# Substitutions in an antibody Fv against an HPt domain-containing protein

The starting design is an antibody Fv modelled on a mostly helical surface of an HPt domain-containing protein from Negativicutes. All structures here are predicted, and each effect reflects a computed score for the interface, not a measurement.

Target sequence: MTVYRIQIDQELADLIPGFMENRNSDIIQLTAALQQEDYAKIMVVGHTLKGIGGGYGFPVITDLGAAIEQAAKDQDIDKAYELVAELKAYLQSVEIVYE

Starting design: VH: QVQLVQSGAEVKKPGASVKVSCKGSGYTFKYHLIHWVRQAPGQRLEWIGEIFPILGDTKYNQKFKGRVTLTVDISASTAYMELSSLRSEDTAVYYCARENLFTSIPNSLDIWGQGTLVTVSS VL: DVVMTQSPLSLPVTPGEPASISCRSSQSLLNQLGNNNLNWYLQKPGQSPQLLIYGASNRASGVPDRFSGSGSGTDFTLKISRVEAEDVGVYYCMQLLHGSLTFGQGTKVEIK

Numbering is sequential along each chain. Heavy-chain K30, Y31, F52, I54 and L55 gather around target D78, Y81, E82 and A85. Heavy-chain F102 and I105 add packing, while heavy-chain L101, S104 and N107 hydrogen-bond to target K88. Light-chain L33 lies against target M20, N24, L91 and Q92, and light-chain Q32 reaches a nearby target strand.

## Trial 1: heavy-chain F to I at position 52, light-chain Q to W at position 32

Q: Heavy-chain F52 rests on target A85, and light-chain Q32 on target V94 and I96. What follows from shrinking the first and enlarging the second?

A: Predicted binding is greatly reduced, and no reliable pose emerges. Either substitution could be responsible. The starting design remains the working design, the best so far.

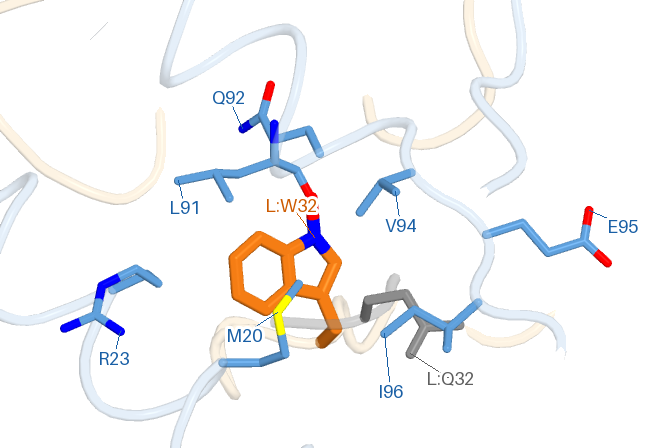
Light-chain Q (gray) to W (orange) at position 32, near target V94, E95 and I96 (blue). Dashes in these pictures mark polar contacts in a single prediction; a bond that most other predictions lack is treated as absent in the text.

## Trial 2: heavy-chain Y to F at position 31, F to M at position 102

Q: Heavy-chain Y31 hydrogen-bonds to target D78 and touches Y81. Heavy-chain F102 nestles among target T31, L34, Y81, V84 and A85. How do these substitutions fare together?

A: The pair is far inferior by the score and cannot be placed with confidence. Losing the tyrosine hydroxyl, the ring at position 102, or both may be the cause.

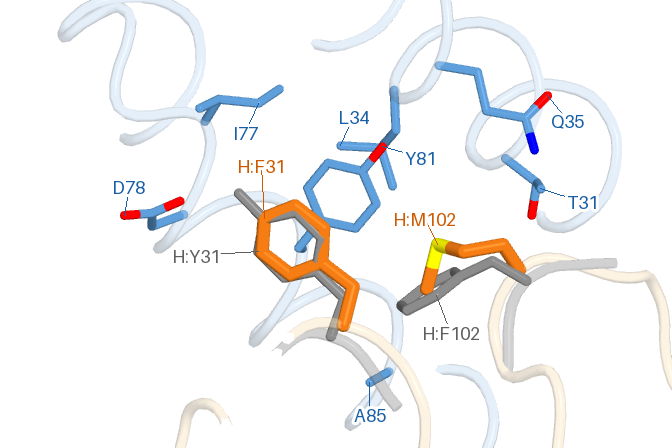
Heavy-chain Y to F at position 31 and F to M at position 102, with target L34, D78 and Y81.

## Trial 3: heavy-chain I to P at position 105, light-chain Q to E at position 32

Q: Heavy-chain I105 contacts target I27 and I28, and light-chain Q32 contacts target V94 and I96. What do proline and glutamate do here?

A: Together they underperform severely in silico, leaving the pose uncertain. Proline constrains the backbone and glutamate adds a charge, but this trial cannot separate their effects.

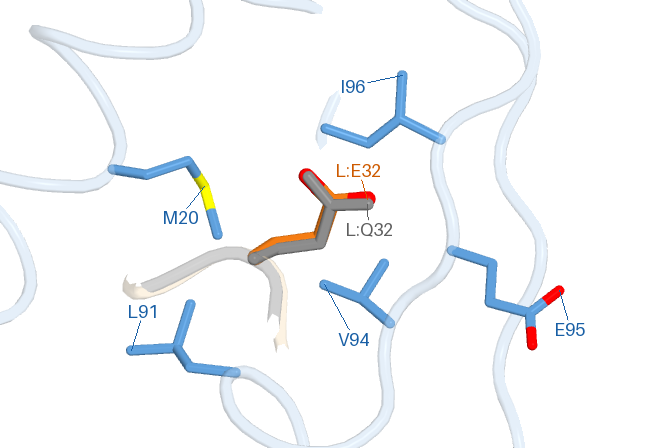
Light-chain Q to E at position 32, beside target V94, E95 and I96.

## Trial 4: light-chain N to Y at position 35

Q: Light-chain N35 only grazes target N24. What happens with a larger side chain?

A: Tyrosine is predicted to impair binding greatly. Without a dependable pose, crowding by the ring is only a possible explanation.

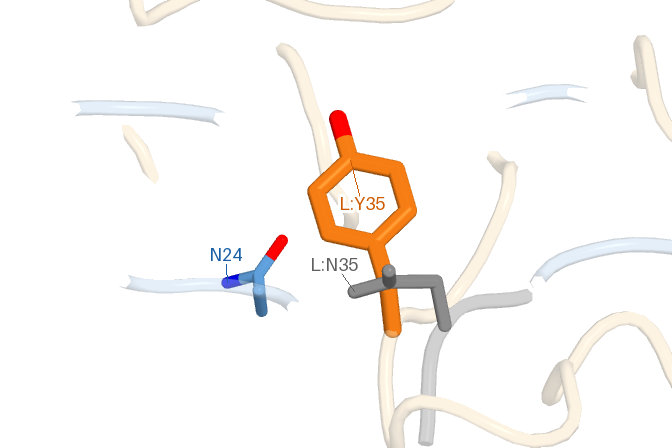
Light-chain N to Y at position 35, beside target N24.

## Trial 5: heavy-chain F to L at position 52, light-chain L to W at position 33

Q: Heavy-chain F52 touches target A85, while light-chain L33 sits among target M20, N24, L91 and Q92. How does this pair compare?

A: It is much inferior by the score, with no trustworthy placement. Tryptophan may be too bulky, or position 52 may need its ring, which trial 1 also removes. Neither substitution is tested alone.

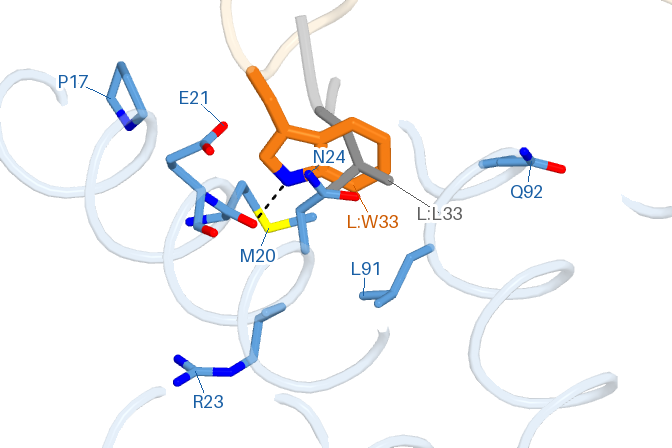
Light-chain L to W at position 33, among target M20, N24, L91 and Q92.

## Trial 6: light-chain Q to E at position 32

Q: Light-chain Q32 lies against target V94 and I96. What does glutamate do by itself?

A: Predicted binding is improved, and this becomes the working design. Glutamate keeps the packing and adds a hydrogen bond to the backbone of target I96, while light-chain N35 gains one to target N24. A carboxylate is a strong acceptor, which probably suits an available backbone NH on the strand. The result also points to proline as the problem in trial 3.

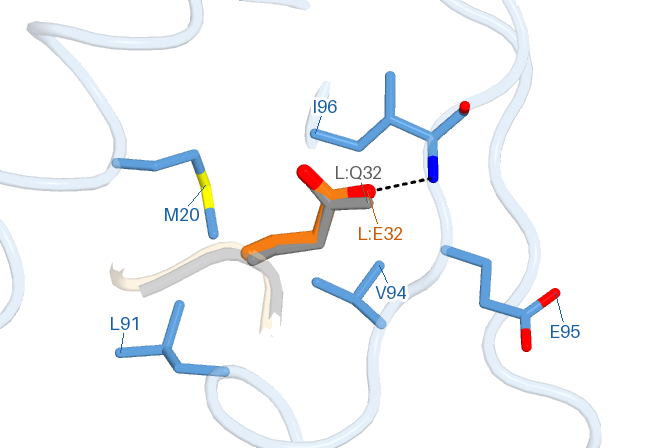
Light-chain Q to E at position 32, with target M20, V94 and I96.

## Trial 7: heavy-chain N to E at position 107

Q: Heavy-chain N107 hydrogen-bonds to target K88. What is the effect of an acid near that lysine?

A: Predicted binding is sharply reduced, and the pose is unreliable. Opposite charges can attract, but the longer glutamate may not fit where the loop already engages the lysine.

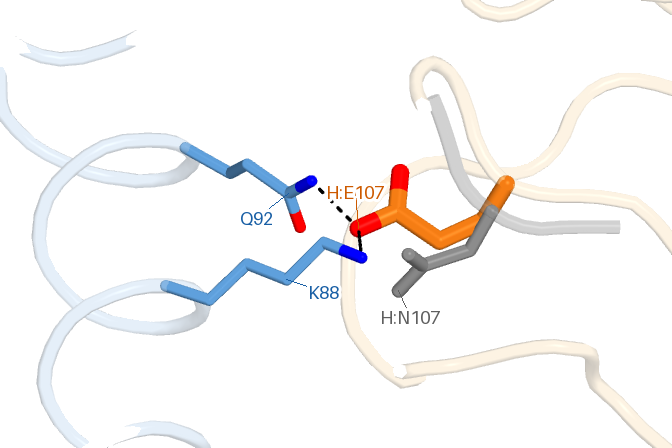
Heavy-chain N to E at position 107, near target K88 and Q92.

## Trial 8: heavy-chain Y to A at position 31

Q: Heavy-chain Y31 leans on target D78 and Y81, hydrogen-bonding to the former. How does alanine compare?

A: It underperforms by a wide margin in silico, yielding no convincing pose. Alanine lacks both ring and hydroxyl, so lost packing and hydrogen bonding are likely reasons.

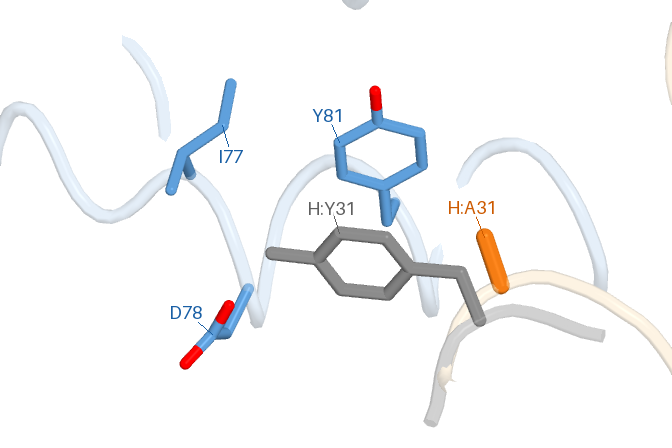
Heavy-chain Y to A at position 31, beside target I77, D78 and Y81.

## Trial 9: heavy-chain K to H at position 30, F to L at position 102

Q: Heavy-chain K30 forms a salt bridge with target D78, and heavy-chain F102 covers the patch around target L34 and Y81. What comes of replacing both?

A: The variant is far inferior by the score, and its placement is doubtful. Mostly neutral histidine is a poor salt-bridge partner and leucine offers less surface than phenylalanine, so either could contribute.

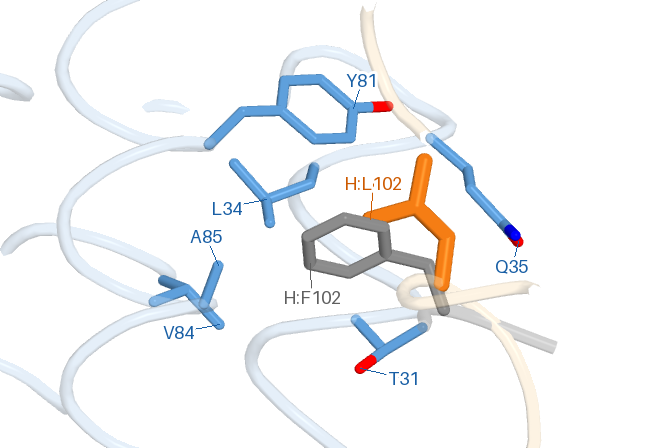
Heavy-chain F to L at position 102, overlaid on the earlier pose with target L34, Y81 and V84.

## Trial 10: heavy-chain I to H at position 54

Q: Heavy-chain I54 rests against target D78 and E82. How does histidine fare beside these acids?

A: It is predicted to impair binding severely, and no firm pose results. Despite its acidic neighbours, this position may favor aliphatic packing.

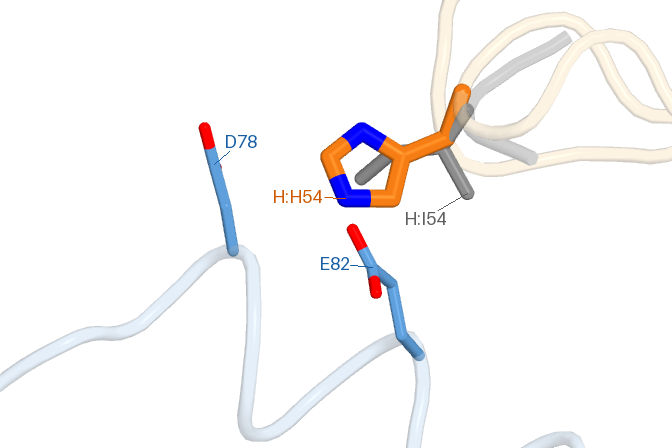
Heavy-chain I to H at position 54, overlaid on the earlier pose with target D78 and E82.

## Trial 11: heavy-chain F to W at position 102

Q: Heavy-chain F102 contacts target T31, L34, Y81, V84 and A85, with a backbone hydrogen bond to Q35. What does a larger ring do?

A: Tryptophan outperforms phenylalanine in silico and joins the working design. Its partners are the same, though heavy-chain S104 loses its backbone hydrogen bond to target K88 and light-chain N31 loses contact with target Q92. These contacts do not explain the gain, but the indole may fill the largely hydrophobic patch more completely.

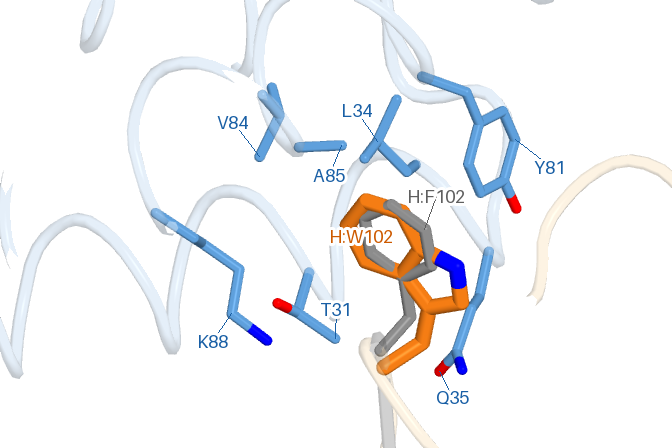
Heavy-chain F to W at position 102, among target T31, L34, Y81, V84 and A85.

## Trial 12: light-chain E to I at position 32

Q: Light-chain E32 now touches target M20, V94, E95 and I96, and hydrogen-bonds to the I96 backbone. How does a hydrophobic residue compare?

A: Predicted binding is greatly reduced. Isoleucine still meets target M20, V94 and I96, but the hydrogen bond and E95 contact disappear. Among other losses, light-chain N35 no longer bonds to target N24. Packing alone seems unable to replace these polar contacts.

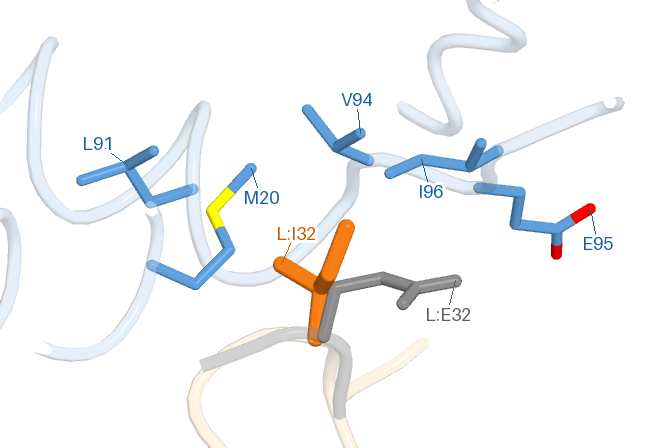
Light-chain E to I at position 32, near target M20, V94 and I96.

## Trial 13: heavy-chain I to L at positions 54 and 105

Q: Heavy-chain I54 touches target D78 and E82, and heavy-chain I105 touches target I27 and I28. What happens when each side chain branches one carbon farther out?

A: The pair is superior by the score, and both leucines enter the working design. Heavy-chain L54 adds target Y81, while heavy-chain L105 trades target I28 for N24. Target M1 now meets light-chain H98 instead of heavy-chain K59. Better shape matching is plausible, though neither substitution can take sole credit.

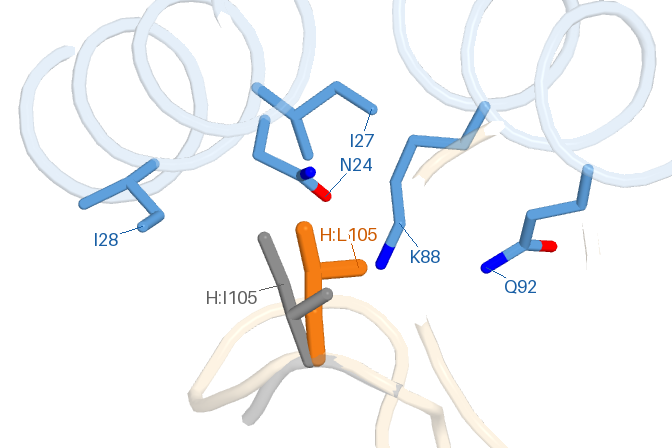
Heavy-chain I to L at position 105, with target N24, I27 and I28.

## Trial 14: heavy-chain L to H at position 54

Q: Heavy-chain L54 lies against target D78, Y81 and E82. What does histidine do in this setting?

A: It underperforms heavily in silico. Histidine touches both acids without forming a salt bridge and loses target Y81, while light-chain E32 loses target E95. Together with trial 10, this suggests a preference for an aliphatic side chain.

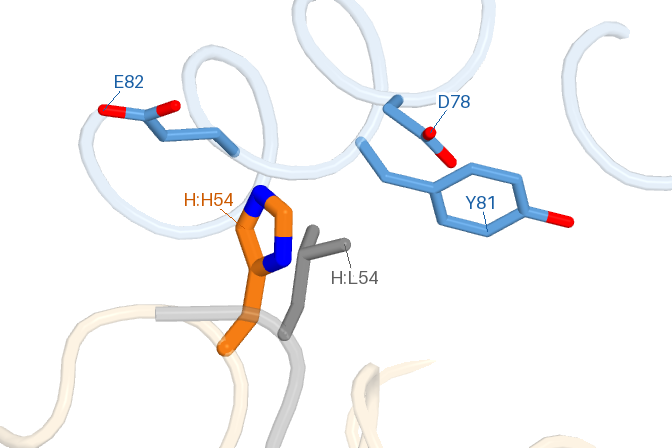
Heavy-chain L to H at position 54, beside target D78, Y81 and E82.

## Trial 15: heavy-chain Y to D at position 31, W to I at position 102

Q: Heavy-chain Y31 hydrogen-bonds to target D78, and both it and heavy-chain W102 touch target Y81. How do aspartate and isoleucine fare?

A: They are predicted to impair binding greatly, and the pose is unresolved. Aspartate may repel target D78 and isoleucine may underfill the hydrophobic patch, but their separate effects are unknown.

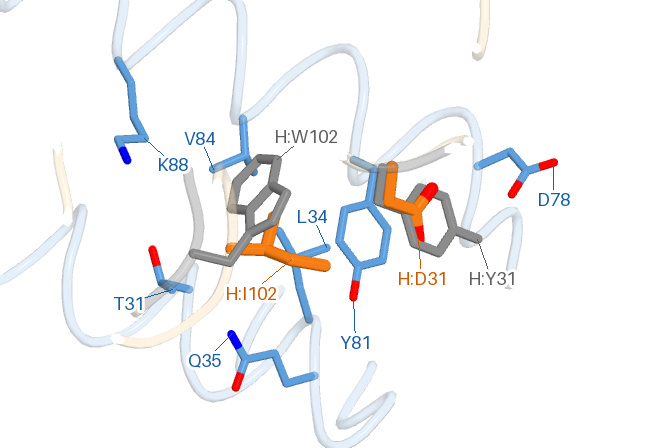
Heavy-chain Y to D at position 31 and W to I at position 102, overlaid on the earlier pose with target L34, D78 and Y81.

## Trial 16: light-chain E to F at position 32

Q: Light-chain E32 runs along target V94, E95 and I96, hydrogen-bonding to the I96 backbone. What does an aromatic ring do here?

A: By the score, it is far inferior. Phenylalanine reaches target F19, M20, F58, L91, V94 and I96 but loses the hydrogen bond. Light-chain L33 also exchanges target M20 and Q92 for R23. The wider packing apparently fails to offset the missing bond and disturbed neighbour.

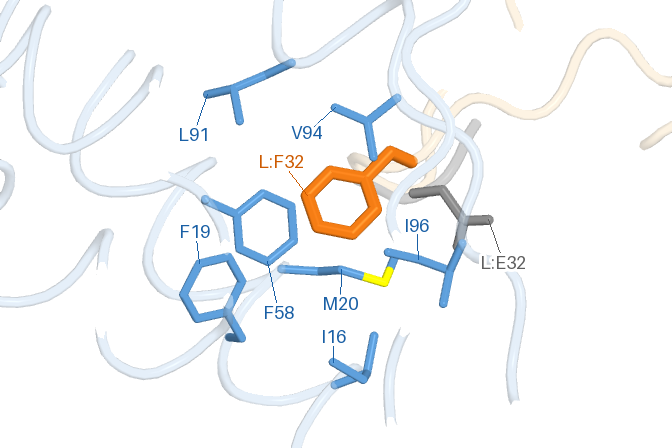
Light-chain E to F at position 32, among target F19, M20, F58 and I96.

## Trial 17: heavy-chain L to V at position 101, L to I at position 105

Q: Heavy-chain L101 makes a backbone hydrogen bond to target K88, and heavy-chain L105 touches target N24 and I27. What follows from beta-branched residues at both?

A: Predicted binding is reduced, so the working design stands. Valine keeps the bond, heavy-chain S104 regains its own to target K88, and isoleucine trades target N24 for I28. This fits a preference for leucine at position 105, although valine could also be responsible.

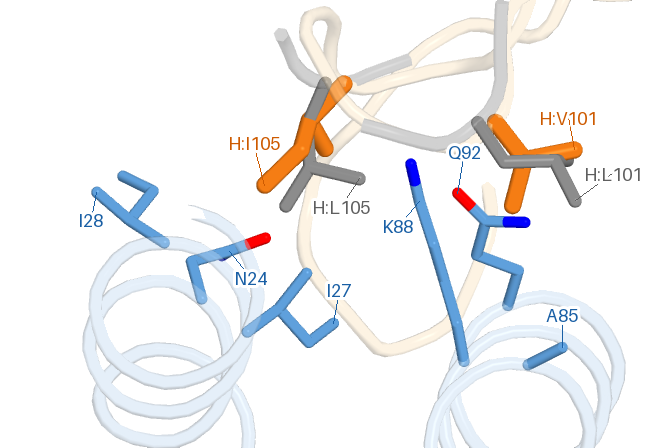
Heavy-chain L to V at position 101 and L to I at position 105, with target N24, I27, I28 and K88.

## The final design

The best design comes from trial 13 and far outperforms the start in silico. It carries light-chain Q to E at position 32, heavy-chain F to W at position 102, and heavy-chain I to L at positions 54 and 105.

Final design: VH: QVQLVQSGAEVKKPGASVKVSCKGSGYTFKYHLIHWVRQAPGQRLEWIGEIFPLLGDTKYNQKFKGRVTLTVDISASTAYMELSSLRSEDTAVYYCARENLWTSLPNSLDIWGQGTLVTVSS VL: DVVMTQSPLSLPVTPGEPASISCRSSQSLLNELGNNNLNWYLQKPGQSPQLLIYGASNRASGVPDRFSGSGSGTDFTLKISRVEAEDVGVYYCMQLLHGSLTFGQGTKVEIK

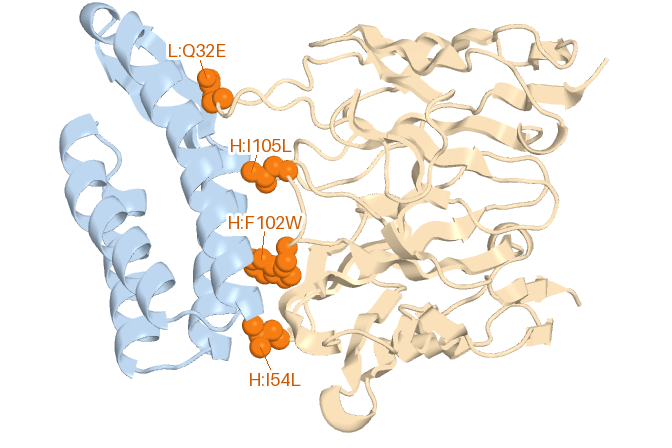
The final complex, with the target pale blue, the binder pale orange, and side chains that differ from the start as orange spheres.

## What this target wants from a binder

The predictions favor a large aromatic at heavy-chain position 102, against target T31, L34, Y81, V84 and A85. At light-chain position 32 they favor glutamate, which bonds to the backbone of target I96. Around target D78 and Y81, they favor heavy-chain Y31 and an aliphatic residue at heavy-chain position 54, where leucine does best when paired with heavy-chain L105. The favored design also keeps heavy-chain N107 at target K88 and light-chain N35 at target N24. Heavy-chain K30 and F52 and light-chain L33 remain too, though their support comes only from paired substitutions.

The predictions disfavor alanine at heavy-chain position 31, proline at heavy-chain position 105, tyrosine at light-chain position 35 and hydrophobic residues at light-chain position 32. They also argue against choosing side chains by nearby charge alone, since histidine at heavy-chain position 54 and glutamate at heavy-chain position 107 both greatly reduce predicted binding.